The starting design is a 123-residue nanobody that sits against a mostly helical patch on the calponin-homology domain of gelation factor from Dictyostelium discoideum. All structures and binding effects described here come from computation, not measurement.

Target sequence: NSPKAALLEWVRKQVAPYKVVVNNFTDSWCDGRVLSALTDSLKPGVREMSTLTGDAVQDIDRSMDIALEEYEIPKIMDANDMNSLPDELSVITYVSYFRDYAL

Starting design: EVQLVESGGGLVQPGRSLTLSCAASGFPIRFVLMGWYRQAPGKQRELVAAIRLEKTKYADSVKGRFTISRDNAKNSIYLQMNSLRPEDTALYYCAIIFGVWEEIHSGDDAEYWGQGTQVTVSS

Predicted starting complex, target first:
């Protein structure tokens, strides 16, 4: 019922078809799979999951580039920061731009 | 830890101006959706103005009179209130809003709130 909980549930719904689990706005985001699935979910085909390299920082940065190019979502945090010790407010802020685009 | 501290409230006469400030600490506000809310006695809290990046939004009751702005270097947002009226009397809150820009409304969409600063407009 909180805004944070509502945002997380929205993400879960968006990424469910990609069989990616998200539990929070911190460590669930570190490997880049949630972000990549979310990015593709807004415009299927722009971030195909089969193209992920397994290098988390590279995969995160590429998804952030795509989100900037396709959705005009600013790169508000460094891919290295999302991979290592992501700040919850930073991740929430970033994800909220995706929610705004989707509406 | 995120903290928001409002200042600049006071007692002013109708037609005068006042500037509210909100200093944020614990998080850079450059990309954050922030806003000013107000609550008059006996009324529901309402959104007054919001800002995110270069976009601003205002309640109809304050358009043309109030201006929201952000200073990233001071990590602060401001509310310039001109042509004040008695009906602007309220407790004004700074907030970080976890909402969708297009659907920001009077409700309590904010996650972080300041303690508020009182503005009283009276003869």
């Amino acid at each position: 019922n909180s805004p944070k909980a509502a945002l997380l549930e929205w993400v879960r719904k968006q990424v469910a078809p990609y069989k990616v689990v998200v539990n929070n706005f911190t460590d669930s985001w570190c490997d880049g799979r949630v972000l990549s699935a979310l990015t593709d979910s807004l415009k299927p085909g722009v971030r195909e999951m089969s193209t992920l390299t397994g290098d988390a920082v590279q995969d995160i940065d590429r998804s952030m580039d795509i989100a900037l190019e396709e959705y005009e979502i600013p790169k508000i945090m460094d891919a290295n920061d999302m991979n290592s010790l992501p700040d919850e407010l930073s991740v929430i802020t970033y994800v909220s731009y995706f929610r705004d685009y989707a509406l | 830890e995120v903290q928001l501290v409002e200042s600049g409230g006071g007692l002013v006469q109708p037609g005068r101006s006042l500037t509210l400030s909100c200093a944020a600490s614990g998080f850079p506000i450059r990309f954050v959706l922030m806003g000013w809310y107000r609550q008059a006695p006996g009324k529901q809290r309402e959104l007054v103005a919001a800002i995110r990046l270069e976009k601003t939004k205002y309640a109809d009751s304050v358009k043309g009179r109030f201006t929201i702005s952000r200073d990233n270097a001071k990590n602060s947002i401001y509310l310039q209130m001109n042509s004040l009226r008695p009906e602007d009397t309220a407790l004004y809150y700074c907030a970080i809003i976890f909402g969708v820009w297009e659907e920001i409304h009077s409700g309590d969409d904010a996650e972080y709130w300041g303690q508020g600063t009182q503005v009283t407009v009276s003869s």

Numbering runs sequentially along each chain, not by an antibody scheme. In the binder's CDR1 loop, Phe27 rests on target Leu89, while Phe31 covers target Pro74 and Ile76 and makes a backbone hydrogen bond to target Tyr97. In CDR2, Arg52 and Leu53 lie against that tyrosine, and Arg52 forms a salt bridge with target Asp100. In CDR3, Phe98 nestles among target Pro3, Lys4, Leu89 and Ile92. Binder Val100 meets target Arg99, Asp100 and Leu103, and the backbone of binder Trp101 hydrogen-bonds to that aspartate.

## Candidate 1

What does swapping Arg52 to Trp and Trp101 to Asn do to the interaction?

Result: It is predicted to loosen greatly. The binder can no longer be placed reliably, so its new contacts are unknown. Tryptophan cannot supply the salt bridge to target Asp100, a plausible cause.

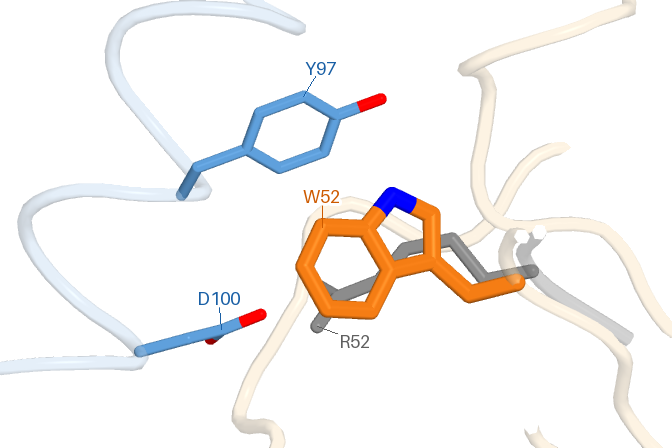
Arg52 to Trp beside target Tyr97 and Asp100, with the old side chain gray, the new one orange and target residues blue. Only one of the repeated predictions is pictured each time, with dashes for its possible hydrogen bonds; the text counts only contacts that most of the models share.

## Candidate 2

How should a variant with Arg52 to Leu, Leu53 to Trp and Phe98 to Leu rank against the running best?

Result: Below it in predicted binding. Leu52 loses the salt bridge and only grazes target Tyr97. Trp53 adds a hydrogen bond to that tyrosine, and the Leu98 backbone adds one to target Arg99, but these apparently fail to compensate.

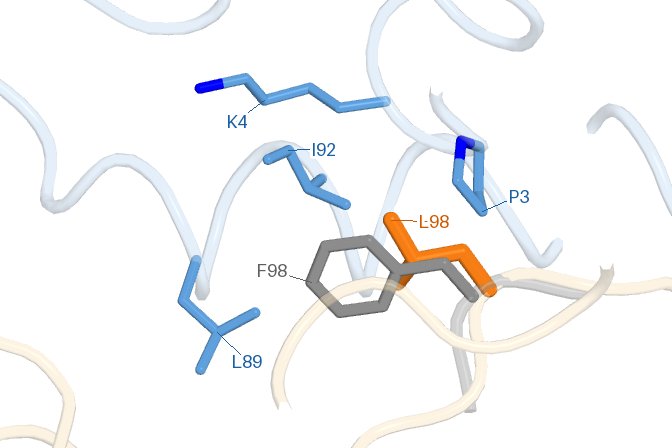
Phe98 to Leu among target Pro3, Lys4, Leu89 and Ile92.

## Candidate 3

Do Arg52 to His and Glu102 to Asp improve complementarity?

Result: No, modelled binding worsens sharply. His52 hydrogen-bonds to target Tyr97 but, being shorter and mostly neutral, forms no salt bridge. Binder position 102 had little contact to lose, so suspicion falls on histidine.

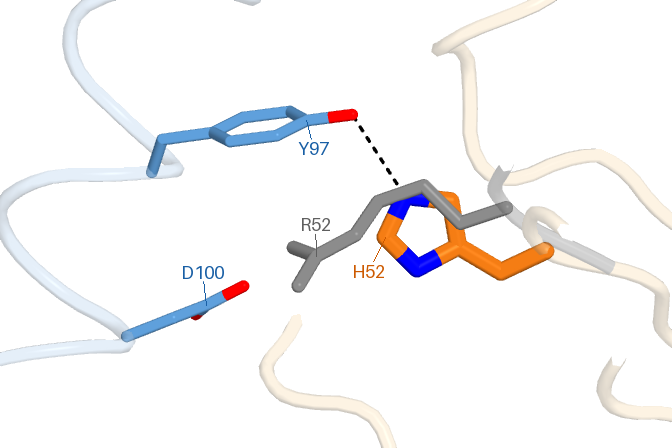
Arg52 to His beside target Tyr97 and Asp100.

## Candidate 4

Do Phe98 to Met and Tyr112 to Asp compromise binding?

Result: No, predicted binding is about the same, and the running best stays. Met98 holds target Leu89 and Ile92 while releasing Pro3 and Lys4, suggesting that a flexible hydrophobic chain can replace the ring. Binder Tyr112 was only peripheral.

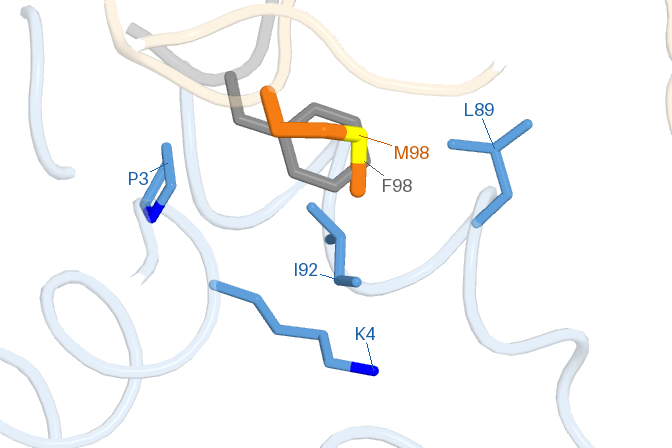
Phe98 to Met among target Pro3, Lys4, Leu89 and Ile92.

## Candidate 5

Would Phe31 to Met and Glu103 to Ile hurt the binder's grip?

Result: Yes, binding is expected to weaken. Met31 keeps target Ile76 but loses Pro74 and the backbone bond to Tyr97, perhaps because a broad ring seats the loop better. Ile103 gives up only a faint contact with target Leu103.

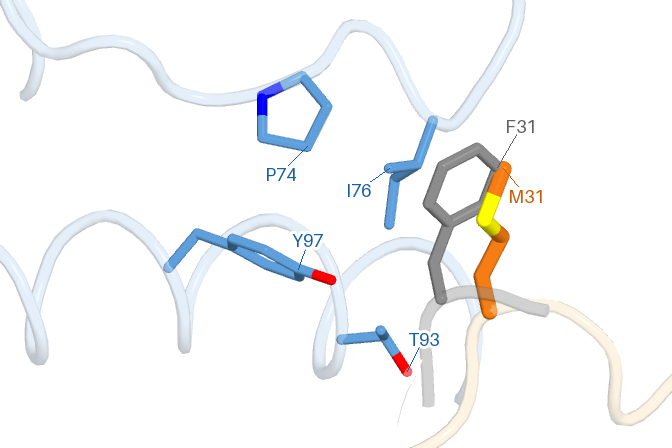
Phe31 to Met near target Pro74, Ile76 and Tyr97.

## Candidate 6

What happens to the interaction with Leu53 to Tyr and Phe98 to Asp?

Result: The modelled interaction loosens. Tyr53 merely skims target Tyr97, and Asp98 hardly reaches target Pro3, Lys4 and Ile92. A short, charged side chain probably suits this largely nonpolar patch poorly. Binder Glu111 also comes near the like-charged target Glu88.

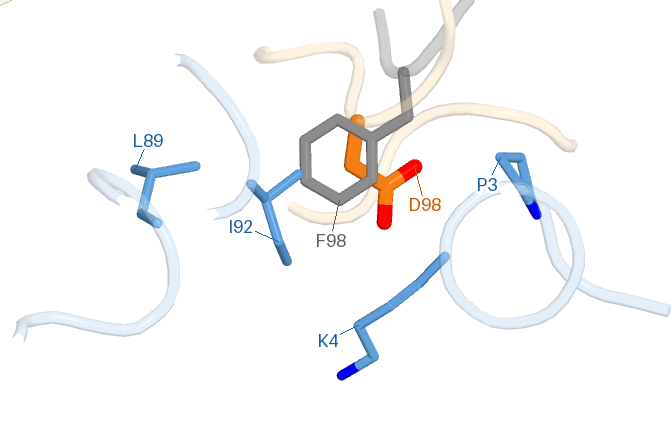
Phe98 to Asp among target Pro3, Lys4, Leu89 and Ile92.

## Candidate 7

Where do Phe27 to Leu and Arg52 to Asn place the design against the running best?

Result: Far below it in predicted binding. No dependable bound arrangement emerges. The swaps remove both the ring on target Leu89 and the charge facing target Asp100, and their effects cannot be separated.

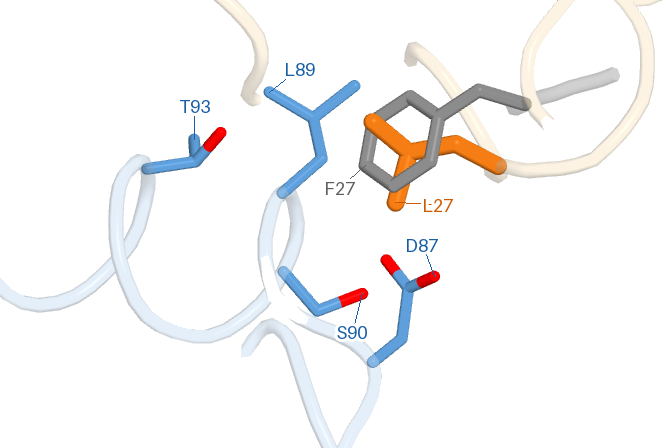
Phe27 to Leu near target Asp87, Leu89, Ser90 and Thr93.

## Candidate 8

Is the fit improved by Phe98 to Leu, Glu102 to Asp and Glu103 to Arg?

Result: Yes, computed binding improves, and all three swaps enter the running best. Leu98 releases target Leu89, keeps Pro3, Lys4 and Ile92, and gains a backbone hydrogen bond to target Arg99. Binder Glu111 now bonds to the backbone of target Lys4.

Both bonds also appear in candidate 2, so the smaller leucine may let CDR3 settle differently. Asp102 and Arg103 make little or no contact, though the shift in charge could contribute.

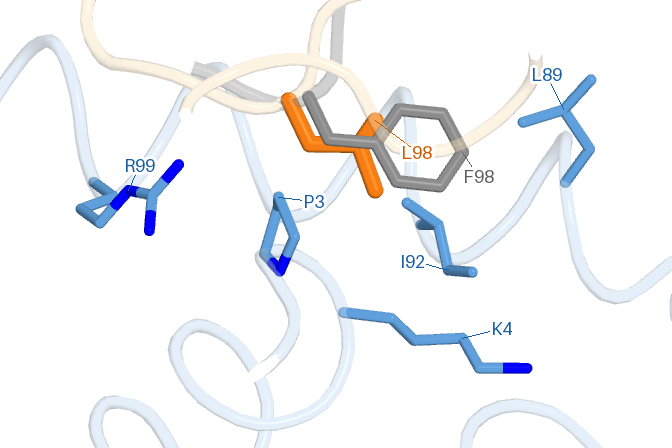
Phe98 to Leu with target Pro3, Lys4, Leu89, Ile92 and Arg99.

## Candidate 9

Is binding compromised by Leu53 to His and Glu111 to Tyr?

Result: No, it is predicted to hold about level, and neither swap is kept. Tyr111 trades the hydrogen bond to target Lys4 for packing against Leu89 and Ile92, while His53 eases off target Tyr97. Gains and losses seem to cancel.

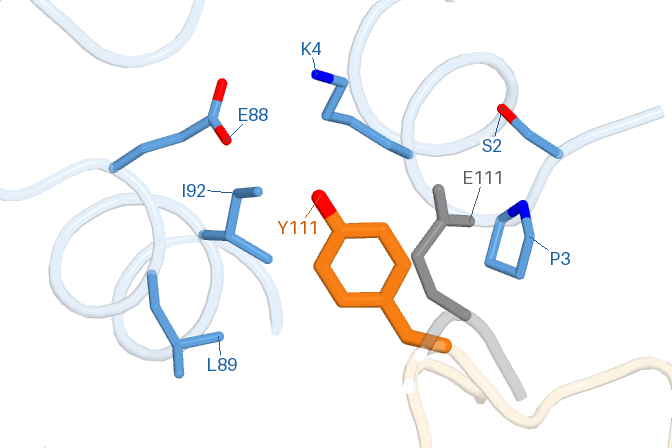
Glu111 to Tyr near target Pro3, Lys4, Leu89 and Ile92.

## Candidate 10

Would the grip suffer from Phe31 to Val, Arg103 to Ile and Glu111 to Asp?

Result: Yes, predicted binding weakens greatly. Val31 keeps its backbone bond but no longer lies against target Pro74 or Tyr97. Asp111 likewise keeps its hydrogen bond but stops packing against target Lys4, and Ile103 makes no lasting contact. The shorter side chains probably cover too little surface.

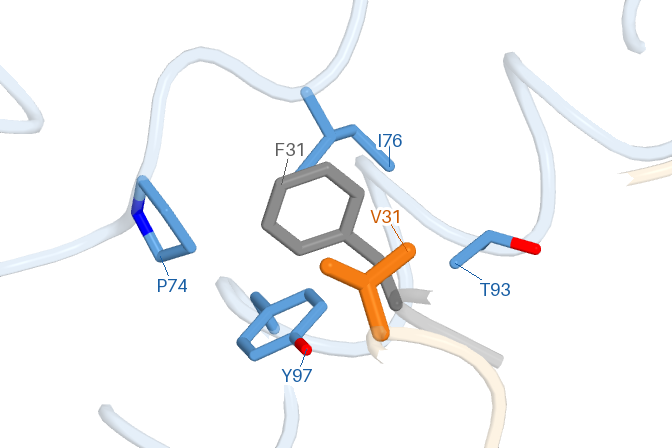
Phe31 to Val near target Pro74, Ile76 and Tyr97.

## Candidate 11

What do Arg52 to Met and Ala110 to His do to the interaction?

Result: They loosen it severely in the prediction, leaving no trustworthy pose. Methionine is long but has no charge to offer target Asp100. The added bulk of His110, where alanine brushed target Pro3, may also matter.

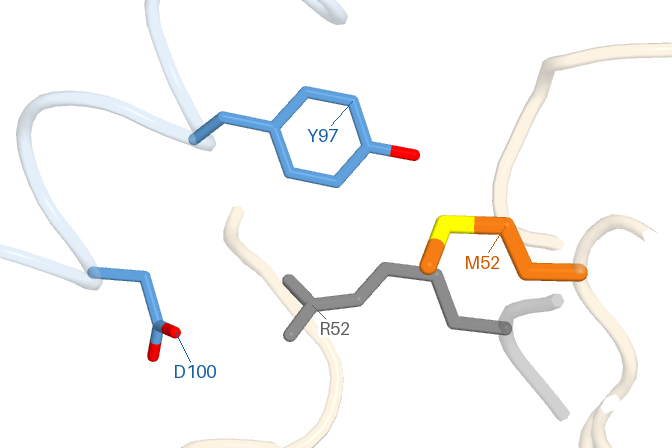
Arg52 to Met beside target Tyr97 and Asp100.

## Candidate 12

How does a variant with Gly99 to Ala and Trp101 to Phe rank?

Result: Above the running best in predicted binding, so both swaps carry forward. The Phe101 backbone hydrogen-bonds to target Asp100, which Trp101 was by now only grazing. Ala99 touches the target as lightly as glycine did, but may stiffen the loop. Either swap could be responsible.

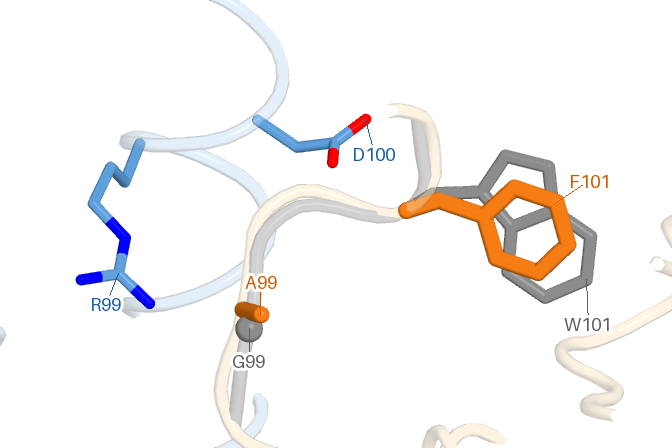
Gly99 to Ala and Trp101 to Phe beside target Arg99 and Asp100.

## Candidate 13

Do Leu98 to Val, Ala99 to Met and Asp109 to Leu improve complementarity?

Result: No, computed binding is much worse. Val98 loses target Lys4 and the backbone bond to target Arg99. Met99 gains contact with target Ala6, Leu7 and Arg99, but its bulk may displace the loop. Binder position 109 stays marginal.

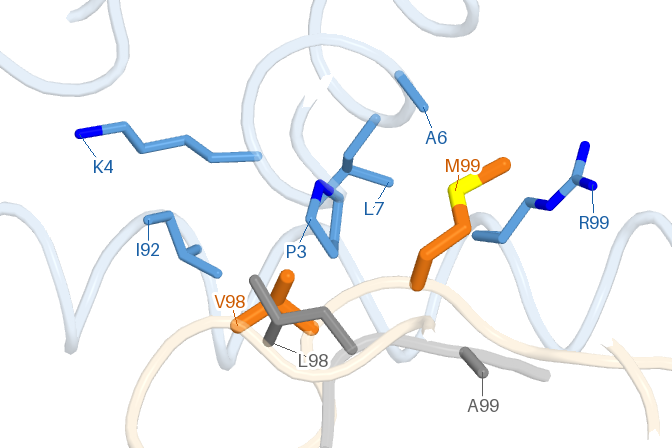
Leu98 to Val and Ala99 to Met among target Pro3, Lys4, Ala6, Leu7, Ile92 and Arg99.

## Candidate 14

Do Arg52 to Asn, Asp108 to Thr and Tyr112 to Ala compromise binding?

Result: Yes, modelled binding falls steeply. Asn52 loses the salt bridge and most contact with target Tyr97. Binder Phe31 also stops packing there, and Leu98 loses its backbone bond. The other swapped positions had only light contacts, making Asn52 the likeliest cause.

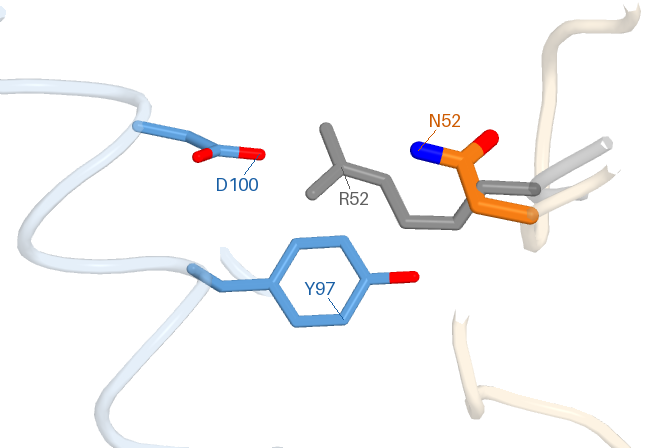
Arg52 to Asn beside target Tyr97 and Asp100.

## Candidate 15

Would Ala99 to Gly and Asp102 to Ala hurt the grip?

Result: Yes, it is expected to weaken greatly. Contacts at both positions are unchanged and do not explain this. Glycine's flexibility is one possibility, consistent with candidate 12.

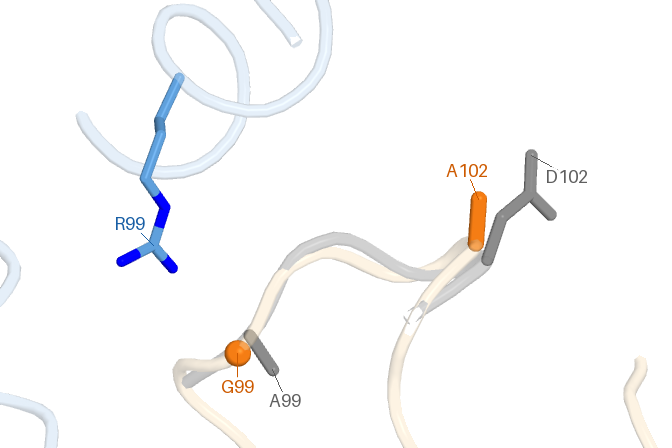
Ala99 to Gly and Asp102 to Ala with target Arg99.

## Candidate 16

How does the interaction respond to Pro28 to Thr and Leu98 to Ile?

Result: It is predicted to tighten, and both swaps join the running best. Ile98 loses the backbone bond to target Arg99 but reaches target Leu7 alongside Pro3, Lys4 and Ile92, while binder Ile96 gains target Leu89. Isoleucine's branching may fit better, although Thr28 could act indirectly despite making no steady contact.

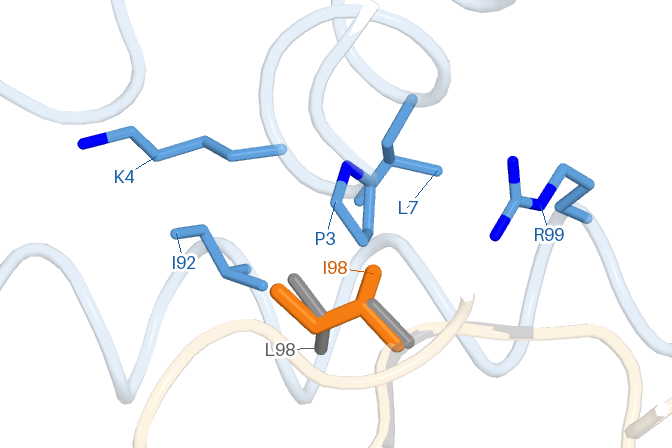
Leu98 to Ile among target Pro3, Lys4, Leu7, Ile92 and Arg99.

## Candidate 17

Where does a variant with Phe27 to Ile, Phe101 to Leu and Arg103 to Ser rank?

Result: Far below the running best in computed binding. Ile27 still rests on target Leu89, but Leu101 loses the backbone bond to target Asp100. Ser103 drops a hydrogen bond that Arg103 now makes to the backbone of target Leu103. These CDR3 losses may explain the decline.

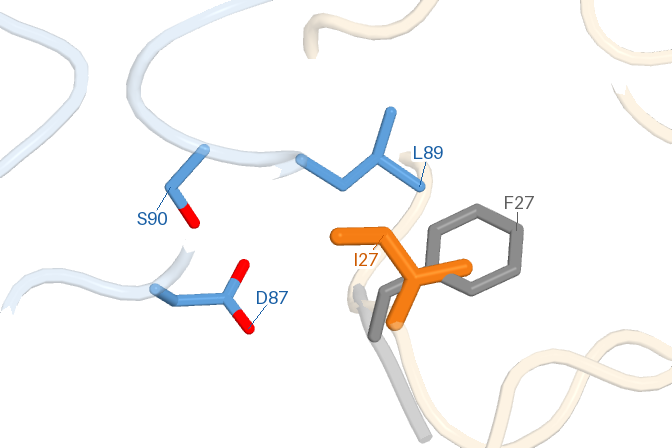
Phe27 to Ile near target Asp87, Leu89 and Ser90.

## What the target favors

The overall best is candidate 16, predicted to bind far better than the start, with a confidently modelled interface. It carries Pro28 to Thr, Phe98 to Ile, Gly99 to Ala, Trp101 to Phe, Glu102 to Asp and Glu103 to Arg.

Final design: EVQLVESGGGLVQPGRSLTLSCAASGFTIRFVLMGWYRQAPGKQRELVAAIRLEKTKYADSVKGRFTISRDNAKNSIYLQMNSLRPEDTALYYCAIIIAVFDRIHSGDDAEYWGQGTQVTVSS

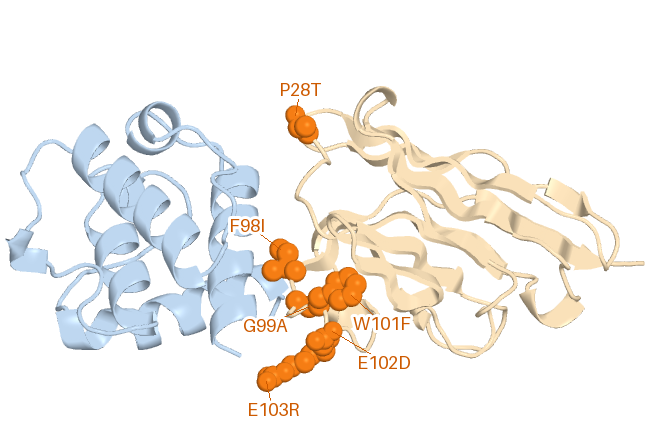
The final complex, with the target pale blue, the binder pale orange and side chains that differ from the start as orange spheres.

Because every candidate combines swaps, individual preferences remain inferences. The predictions most consistently favor binder Arg52, which both lies on target Tyr97 and pairs with Asp100. They also favor an aromatic ring at binder position 31, over target Pro74 and Ile76, and a sizeable hydrophobic residue at 98, with isoleucine in the best design. Binder Phe27, Leu53, Ile96 and Val100 supply further nonpolar packing. Small Ala99 may steady CDR3, while Phe101, Arg103 and Glu111 provide backbone-mediated hydrogen bonds.

The predictions argue against removing the positive charge at binder position 52, dropping the ring at 31, or putting aspartate or valine at 98. They also disfavor glycine or methionine at 99, and swaps that sacrifice the hydrogen bonds at 101 and 103.